Researcher: The target is a DUF4352 domain-containing protein from Gillisia, and the sequence here may be one domain of it. The binder is a minibinder of 86 residues.

Target: MKSKEEANLVKAKKKAKNRKVELIVKAHELYALPPTEKNVDANTSLSDDEGYTSEFGESNSKYETVVFKNFIMNWDIEVENKKDKNYNVELVSITHNPKPSGNPNIFDVNPLKPKKYSNNKSIFGTVVHASPSPEDYTIHFQIFKNDKDPHTFHLDPKLKVNPE

Starting design: NLADLLEQIQALLEQMDEAAEAIAENGVDVGAVARMTPEQWERQRRRNRRRFRRQRREQGEALLNTIDLFMFQRERLQRLLQQLQQ

Structure prediction before any mutation:
């Protein structure tokens, strides 16, 4: 029992280096708006499993997630108002935007694509390079009205990639 | 380059063992999960998600997320092993 509990604590510490980011969208409010940064910031929220959040109205471009080389990131998307069945959201892609200085891609595949088995609500990626400064990336997503007529939006948060 | 690749494989294998243990702790046959194609998982996942949401079982949703992770890890391992053969 003590050995198993100690092993579980070690495994929990290693699992804590994987990172889950949740994107919550006010889909009804955003669907018909121009896809400007202001409109997206007002109608999206980001949070991670360390508890750091960019609330509705806060700038997503300043949101930073701490991640670790050789560990997995997972992004999930969902509507804020689950009772409104007329609007649905899907992820389209995650793109690392390397600086002109030739920084390497921080993901093992770029762009990352959603998993079909998640109904395009989850993207997974492995972090393969560390960086001395935060890296820019783009989340592309769509809002559907009545499962039709997708409108595409994006936001540009940051990653801080640690070597360990 | 080789050292980096081996480091990635080692970390991945440890993470896959953890996902497999979590799956087994929920009473699910890990061997059965490992043999599922992505299409088979897609169909089973959809049924289970509807059931768990009706029953409001958050632990069921977490299990589905763990299996999603395992499926991704399997795909990544295949890519890394192919790189070793080059």

Researcher: How does the starting design sit on the target?

Modeller: It uses three of its helices. On helix 1, the binder's E14 and E21 form salt bridges with the target's K14 and K11, and Q15 rests on the target's F71. On helix 3, W41, E42 and R45 cover the target's loop at K116, Y117 and S118. Helix 4 carries the longest run of contacts: D68, L69, M71, F72 and Q73 lie over the target's I72, Y117 and F124, while E75 pairs with K115, and R76 and R79 pair with D108. All of this is computed: a model supplies the structures, and its interface score judges each change, so nothing here is measured in a lab.

Researcher: Start on helix 1 with E7I. The binder's E7 only grazes the target's N70. What consequence do you predict for target engagement?

Modeller: Probably no real change in engagement, so the starting design remains the best design so far. I7 finds no lasting contact of its own. The modelled salt bridges from E14, E21 and R76 also drop out, and the contacts don't explain why that costs so little. E7 itself probably contributes little here.

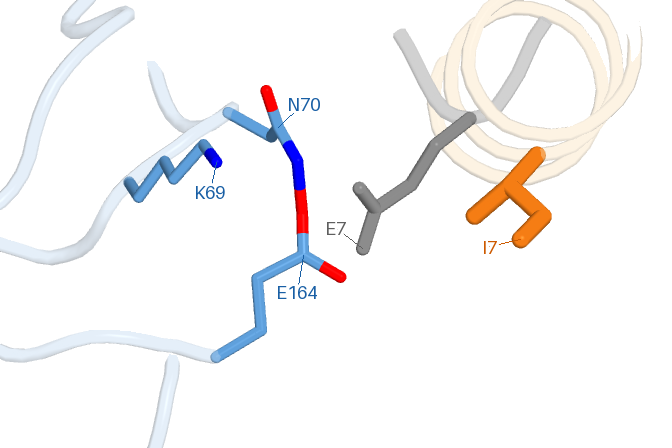
Close-up of E7I on the binder, with the old side chain in gray, the new one in orange, and the target's K69, N70 and E164 in blue. In every panel, a dashed line is a polar contact in that particular model; the text follows the consensus of the predictions, so the two can differ.

Researcher: Next is F72M on helix 4. The binder's F72 lies against the target's I72, K115, F124 and G125. Does the swap weaken or strengthen binding to the target?

Modeller: It weakens it, by a large predicted margin, and the swap is dropped. The model can't place this variant reliably, so there are no new contacts to read. Methionine is greasy too, but it has no aromatic ring, and the ring may be what this spot needs.

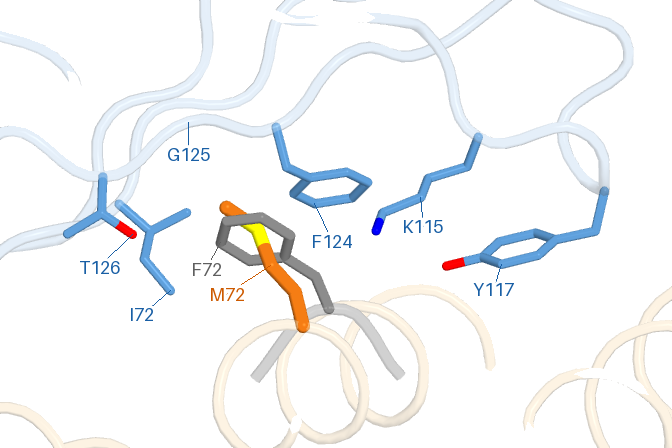
Close-up of F72M on the binder, beside the target's I72, K115, Y117, F124, G125 and T126.

Researcher: A basic question about W41L on helix 3, where the binder's W41 covers the target's Y117. What does it do to affinity for the target?

Modeller: It is predicted to reduce it, and by a lot, so W41 stays. Again the model offers no dependable placement. Leucine is smaller and not aromatic, so it probably covers Y117 less well.

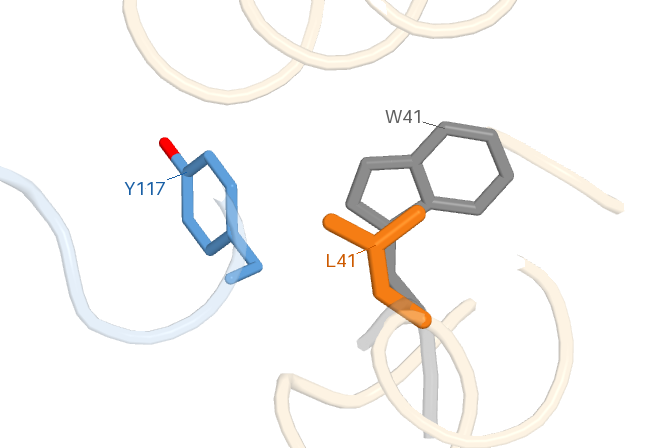
Close-up of W41L on the binder, beside the target's Y117.

Researcher: One position along is E42Q. The binder's E42 touches the target's K116 and Y117. Predict the consequence for engagement.

Modeller: Probably no change, and the best design so far keeps E42. Q42 still lies on Y117, and its side chain hydrogen-bonds to the backbone of K116. Elsewhere, the salt bridge between the binder's E14 and the target's K14 is lost. The negative charge at 42 seems dispensable, perhaps because a polar side chain can still engage this loop.

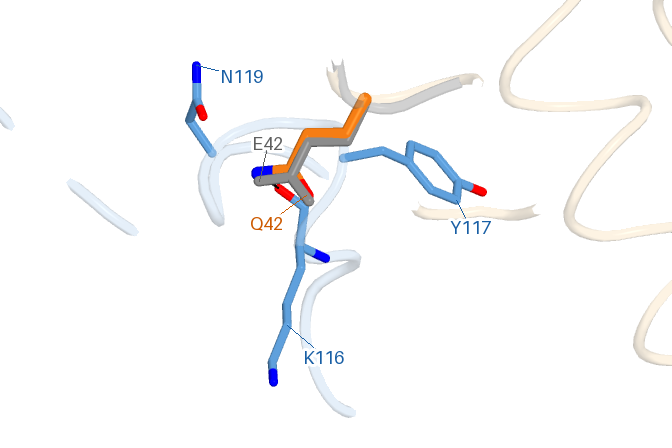
Close-up of E42Q on the binder, beside the target's K116, Y117 and N119.

Researcher: Back to position 72 with F72A. The old residue is the same F72, against the target's I72, K115, F124 and G125. Is binding weaker or stronger?

Modeller: Weaker, and the predicted drop is large. F72 stays. The model finds no trustworthy pose for A72. Alanine removes nearly all of the side chain, which would leave that surface largely uncovered.

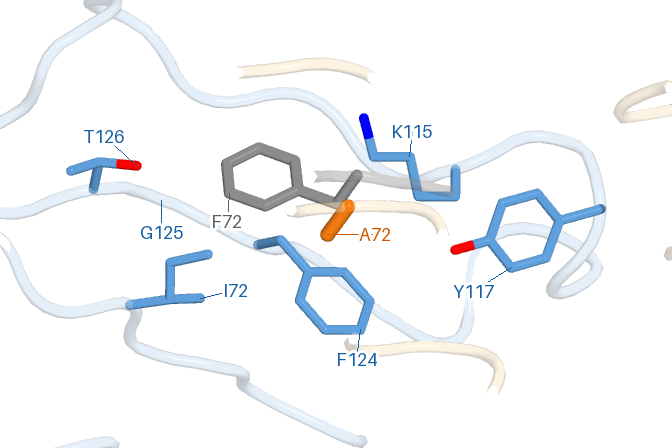
Close-up of F72A on the binder, beside the target's I72, K115, Y117, F124, G125 and T126.

Researcher: Now D68T, also on helix 4. The binder's D68 hydrogen-bonds to the target's Y117 through its own backbone, and it lies against Y117 and F124. What happens to affinity?

Modeller: The prediction is a plain reduction, so D68 is kept. The variant's placement is too uncertain to read contacts from. Threonine has a backbone as well, so the lost hydrogen bond isn't an obvious explanation. The loss of negative charge may matter, but the contacts don't settle it.

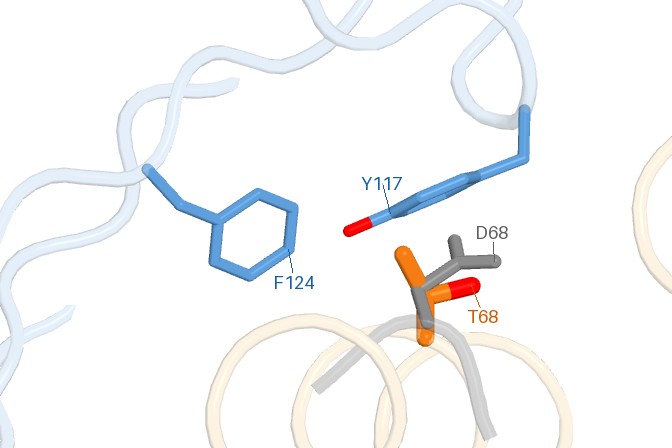
Close-up of D68T on the binder, beside the target's Y117 and F124.

Researcher: Take F72Y, then. The binder's F72 still sits over the target's I72, K115, F124 and G125. What do you predict for engagement?

Modeller: Probably much stronger engagement, and F72Y is carried forward in the new best design so far. Y72 keeps its contact with I72, F124 and G125, and its side chain adds hydrogen bonds to D108 and T126, including the backbone of T126. The likely reason is that tyrosine keeps the aromatic ring and adds a hydroxyl with polar partners in reach.

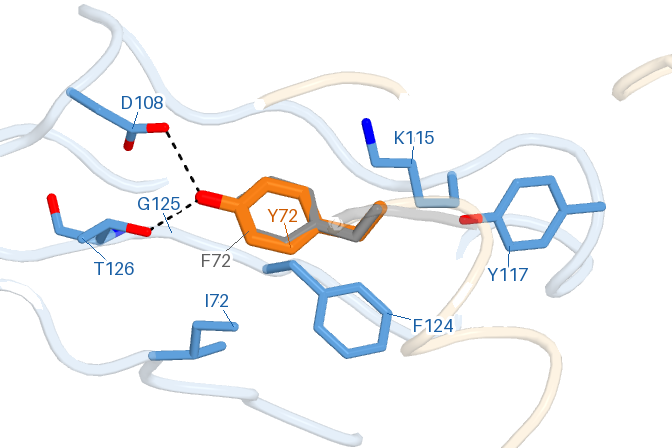
Close-up of F72Y on the binder, beside the target's I72, D108, K115, Y117, F124, G125 and T126.

Researcher: With Y72 in place, consider Y72I. The tyrosine has its hydrogen bonds to the target's D108 and T126, and its ring on I72, F124 and G125. Does isoleucine weaken or strengthen binding?

Modeller: It weakens it, with a large predicted loss, and Y72 stays. No confident placement comes out for I72 on the binder. Isoleucine is hydrophobic but has neither ring nor hydroxyl, so it probably can't replace either kind of contact.

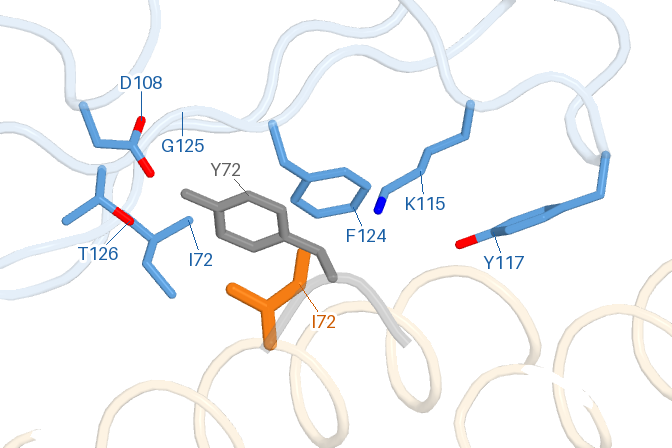
Close-up of Y72I on the binder, beside the target's I72, D108, K115, Y117, F124, G125 and T126.

Researcher: Its neighbour is next, with Q73L. The binder's Q73 rests on the target's I72. What does the swap do to affinity?

Modeller: It is predicted to raise it plainly, and Q73L joins F72Y in the best design so far. Oddly, L73 touches I72 only lightly. Other binder residues gain contacts: Q8 with V128, Q15 with I72, and Y72 with K115, while R45 loses S118. A greasy side chain suits a greasy neighbour, but L73's own contact doesn't account for the gain.

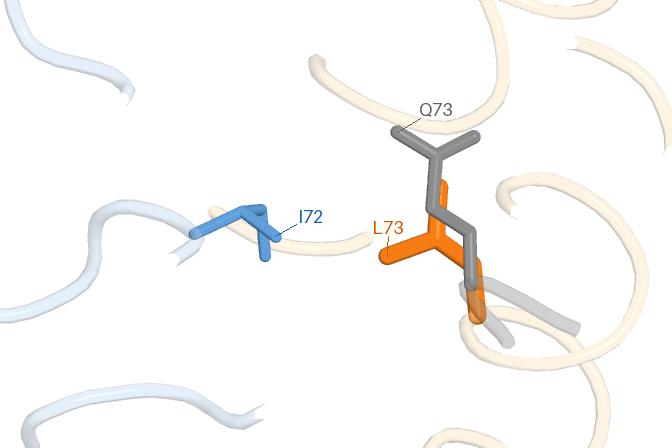
Close-up of Q73L on the binder, beside the target's I72.

Researcher: Then Y72F, which puts phenylalanine back in this newer background. Y72 now touches the target's K115 as well as I72, F124 and G125, and bonds to D108 and T126. Predict the consequence.

Modeller: Probably weaker engagement, a plain loss, so Y72 remains. F72 keeps I72, F124 and G125, and its backbone now hydrogen-bonds to Y117, but the side chain's bonds to D108 and T126 are gone. The binder's R45 and R76 also lose some packing. The missing hydroxyl is the likeliest cause.

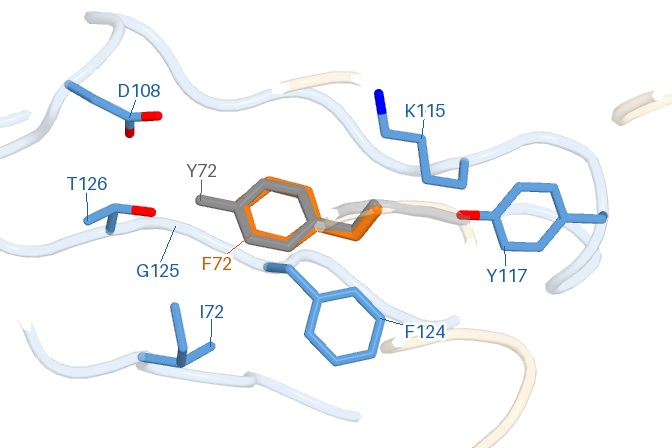
Close-up of Y72F on the binder, beside the target's I72, D108, K115, Y117, F124, G125 and T126.

Researcher: Farther along helix 4 is E75Q. The binder's E75 forms a salt bridge with the target's K115. Weaker or stronger?

Modeller: Weaker, by a plain predicted margin, and E75 stays. Q75 still hydrogen-bonds to K115, but it is neutral. Losing the attraction between opposite charges probably costs more than the remaining bond returns.

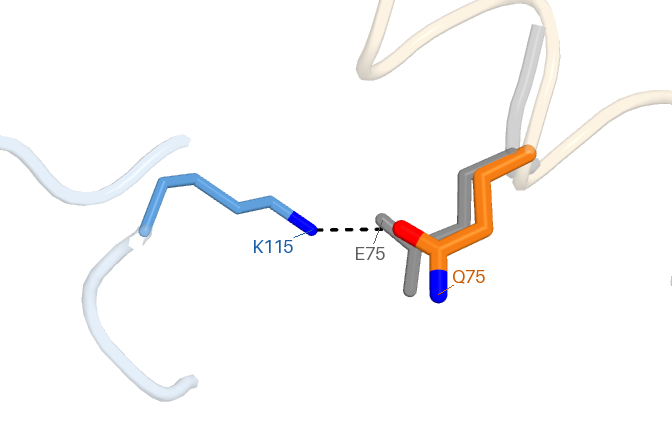
Close-up of E75Q on the binder, beside the target's K115.

Researcher: This variant combines four swaps: L12A, E42A, N48L and N65H. On the binder, L12 and N48 have no lasting target contact, E42 touches the target's K116 and Y117, and N65 just reaches K20 and F124. What does the set do to affinity?

Modeller: The set is predicted to raise it plainly, and all four swaps are carried forward. A42 keeps Y117 but gives up K116, H65 lies on N74 and F124, and A12 and L48 still touch nothing steadily. The binder's R57 also comes near K82, a like charge that shouldn't help. H65's broader contact may contribute, but the swaps aren't tested apart, so none can claim the gain.

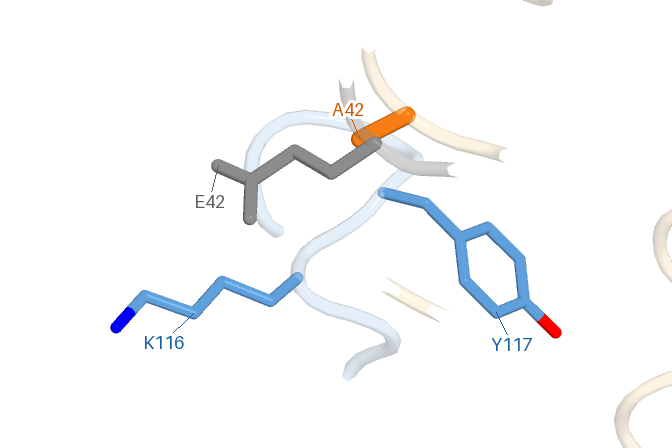
Close-up of E42A, one of the four swaps on the binder, beside the target's K116 and Y117.

Researcher: Y72R comes next. The binder's Y72 has the same ring contacts and hydrogen bonds as before. What do you predict for engagement?

Modeller: Probably much weaker engagement, so Y72 holds its place. The model gives no reliable pose. Arginine is long and polar, but it lacks the aromatic ring and brings a positive charge to a site that includes the target's K115.

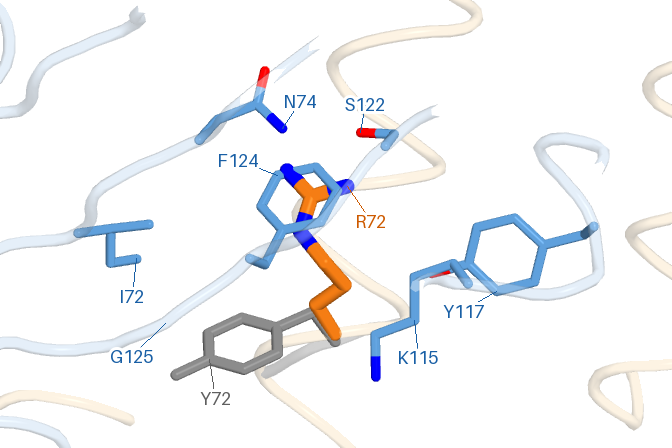
Close-up of Y72R, with the variant laid onto the earlier design's pose, beside the target's I72, N74, K115, Y117, S122, F124 and G125.

Researcher: What about Q82R, near the end of helix 4? The binder's Q82 has no steady contact with the target. Does the swap weaken or strengthen binding?

Modeller: Neither; the prediction holds steady, and Q82 is kept. R82 finds no steady contact either, though the binder's R76 loses some packing on D108. The position is probably too remote for the added charge to matter much.

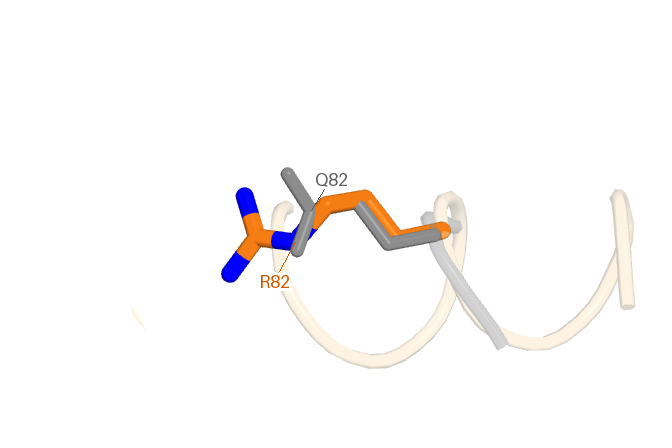
Close-up of Q82R on the binder, with no target residue close enough to be drawn.

Researcher: And A62Q, at the other end of helix 4? The binder's A62 touches nothing on the target. What does it do to affinity?

Modeller: It is predicted to leave it about the same, so A62 stays. Q62 makes no steady contact, which fits a position away from the interface.

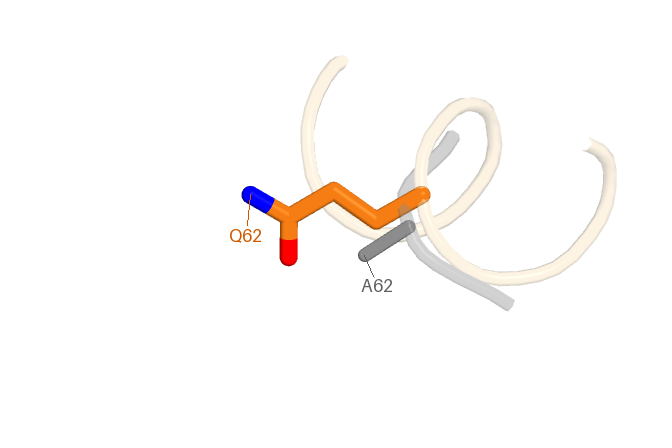
Close-up of A62Q on the binder, with no target residue close enough to be drawn.

Researcher: Which design comes out on top?

Modeller: The one carrying F72Y, Q73L, L12A, E42A, N48L and N65H. It is predicted to be far better than the starting design, with a confident modelled interface.

Final design: NLADLLEQIQAALEQMDEAAEAIAENGVDVGAVARMTPEQWARQRRRLRRRFRRQRREQGEALLHTIDLFMYLRERLQRLLQQLQQ

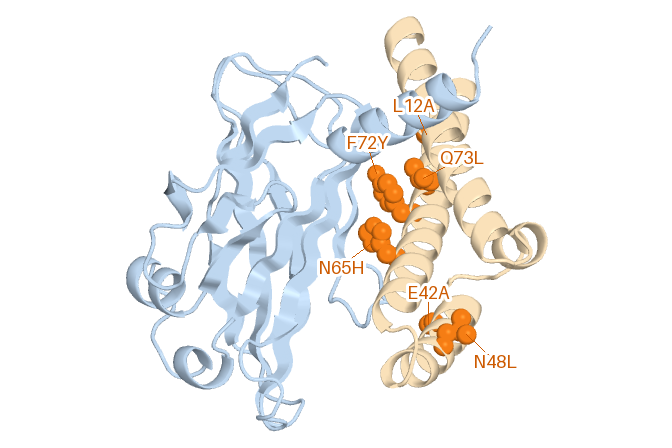
The whole final complex, with the target in pale blue, the binder in pale orange, and the side chains that differ from the start as orange spheres.

Researcher: So what does this target want from a binder?

Modeller: The predictions favor an aromatic side chain with a hydroxyl at binder position 72, over the target's I72, F124 and G125 and within reach of D108 and T126. Phenylalanine is second best there; methionine, alanine, isoleucine and arginine all fare far worse.

They also favor keeping the broad aromatic W41 on the target's Y117, though leucine is the only alternative tried. A negative charge at 75 suits the target's K115, and a neutral glutamine falls short. D68 is worth keeping, for reasons the contacts leave open.

Leucine at 73 is favored over glutamine, again without a clear contact to explain it. Position 42 looks tolerant: glutamine matches glutamate, and alanine appears only within the winning set of four. Histidine at 65 is promising but never isolated.

Researcher: And what should be avoided?

Modeller: Trading away the ring at 72 or 41, or the charge at 75. Swaps at 7, 62 and 82 barely move the prediction, so the predictions favor spending effort on the helix 4 face and W41 instead.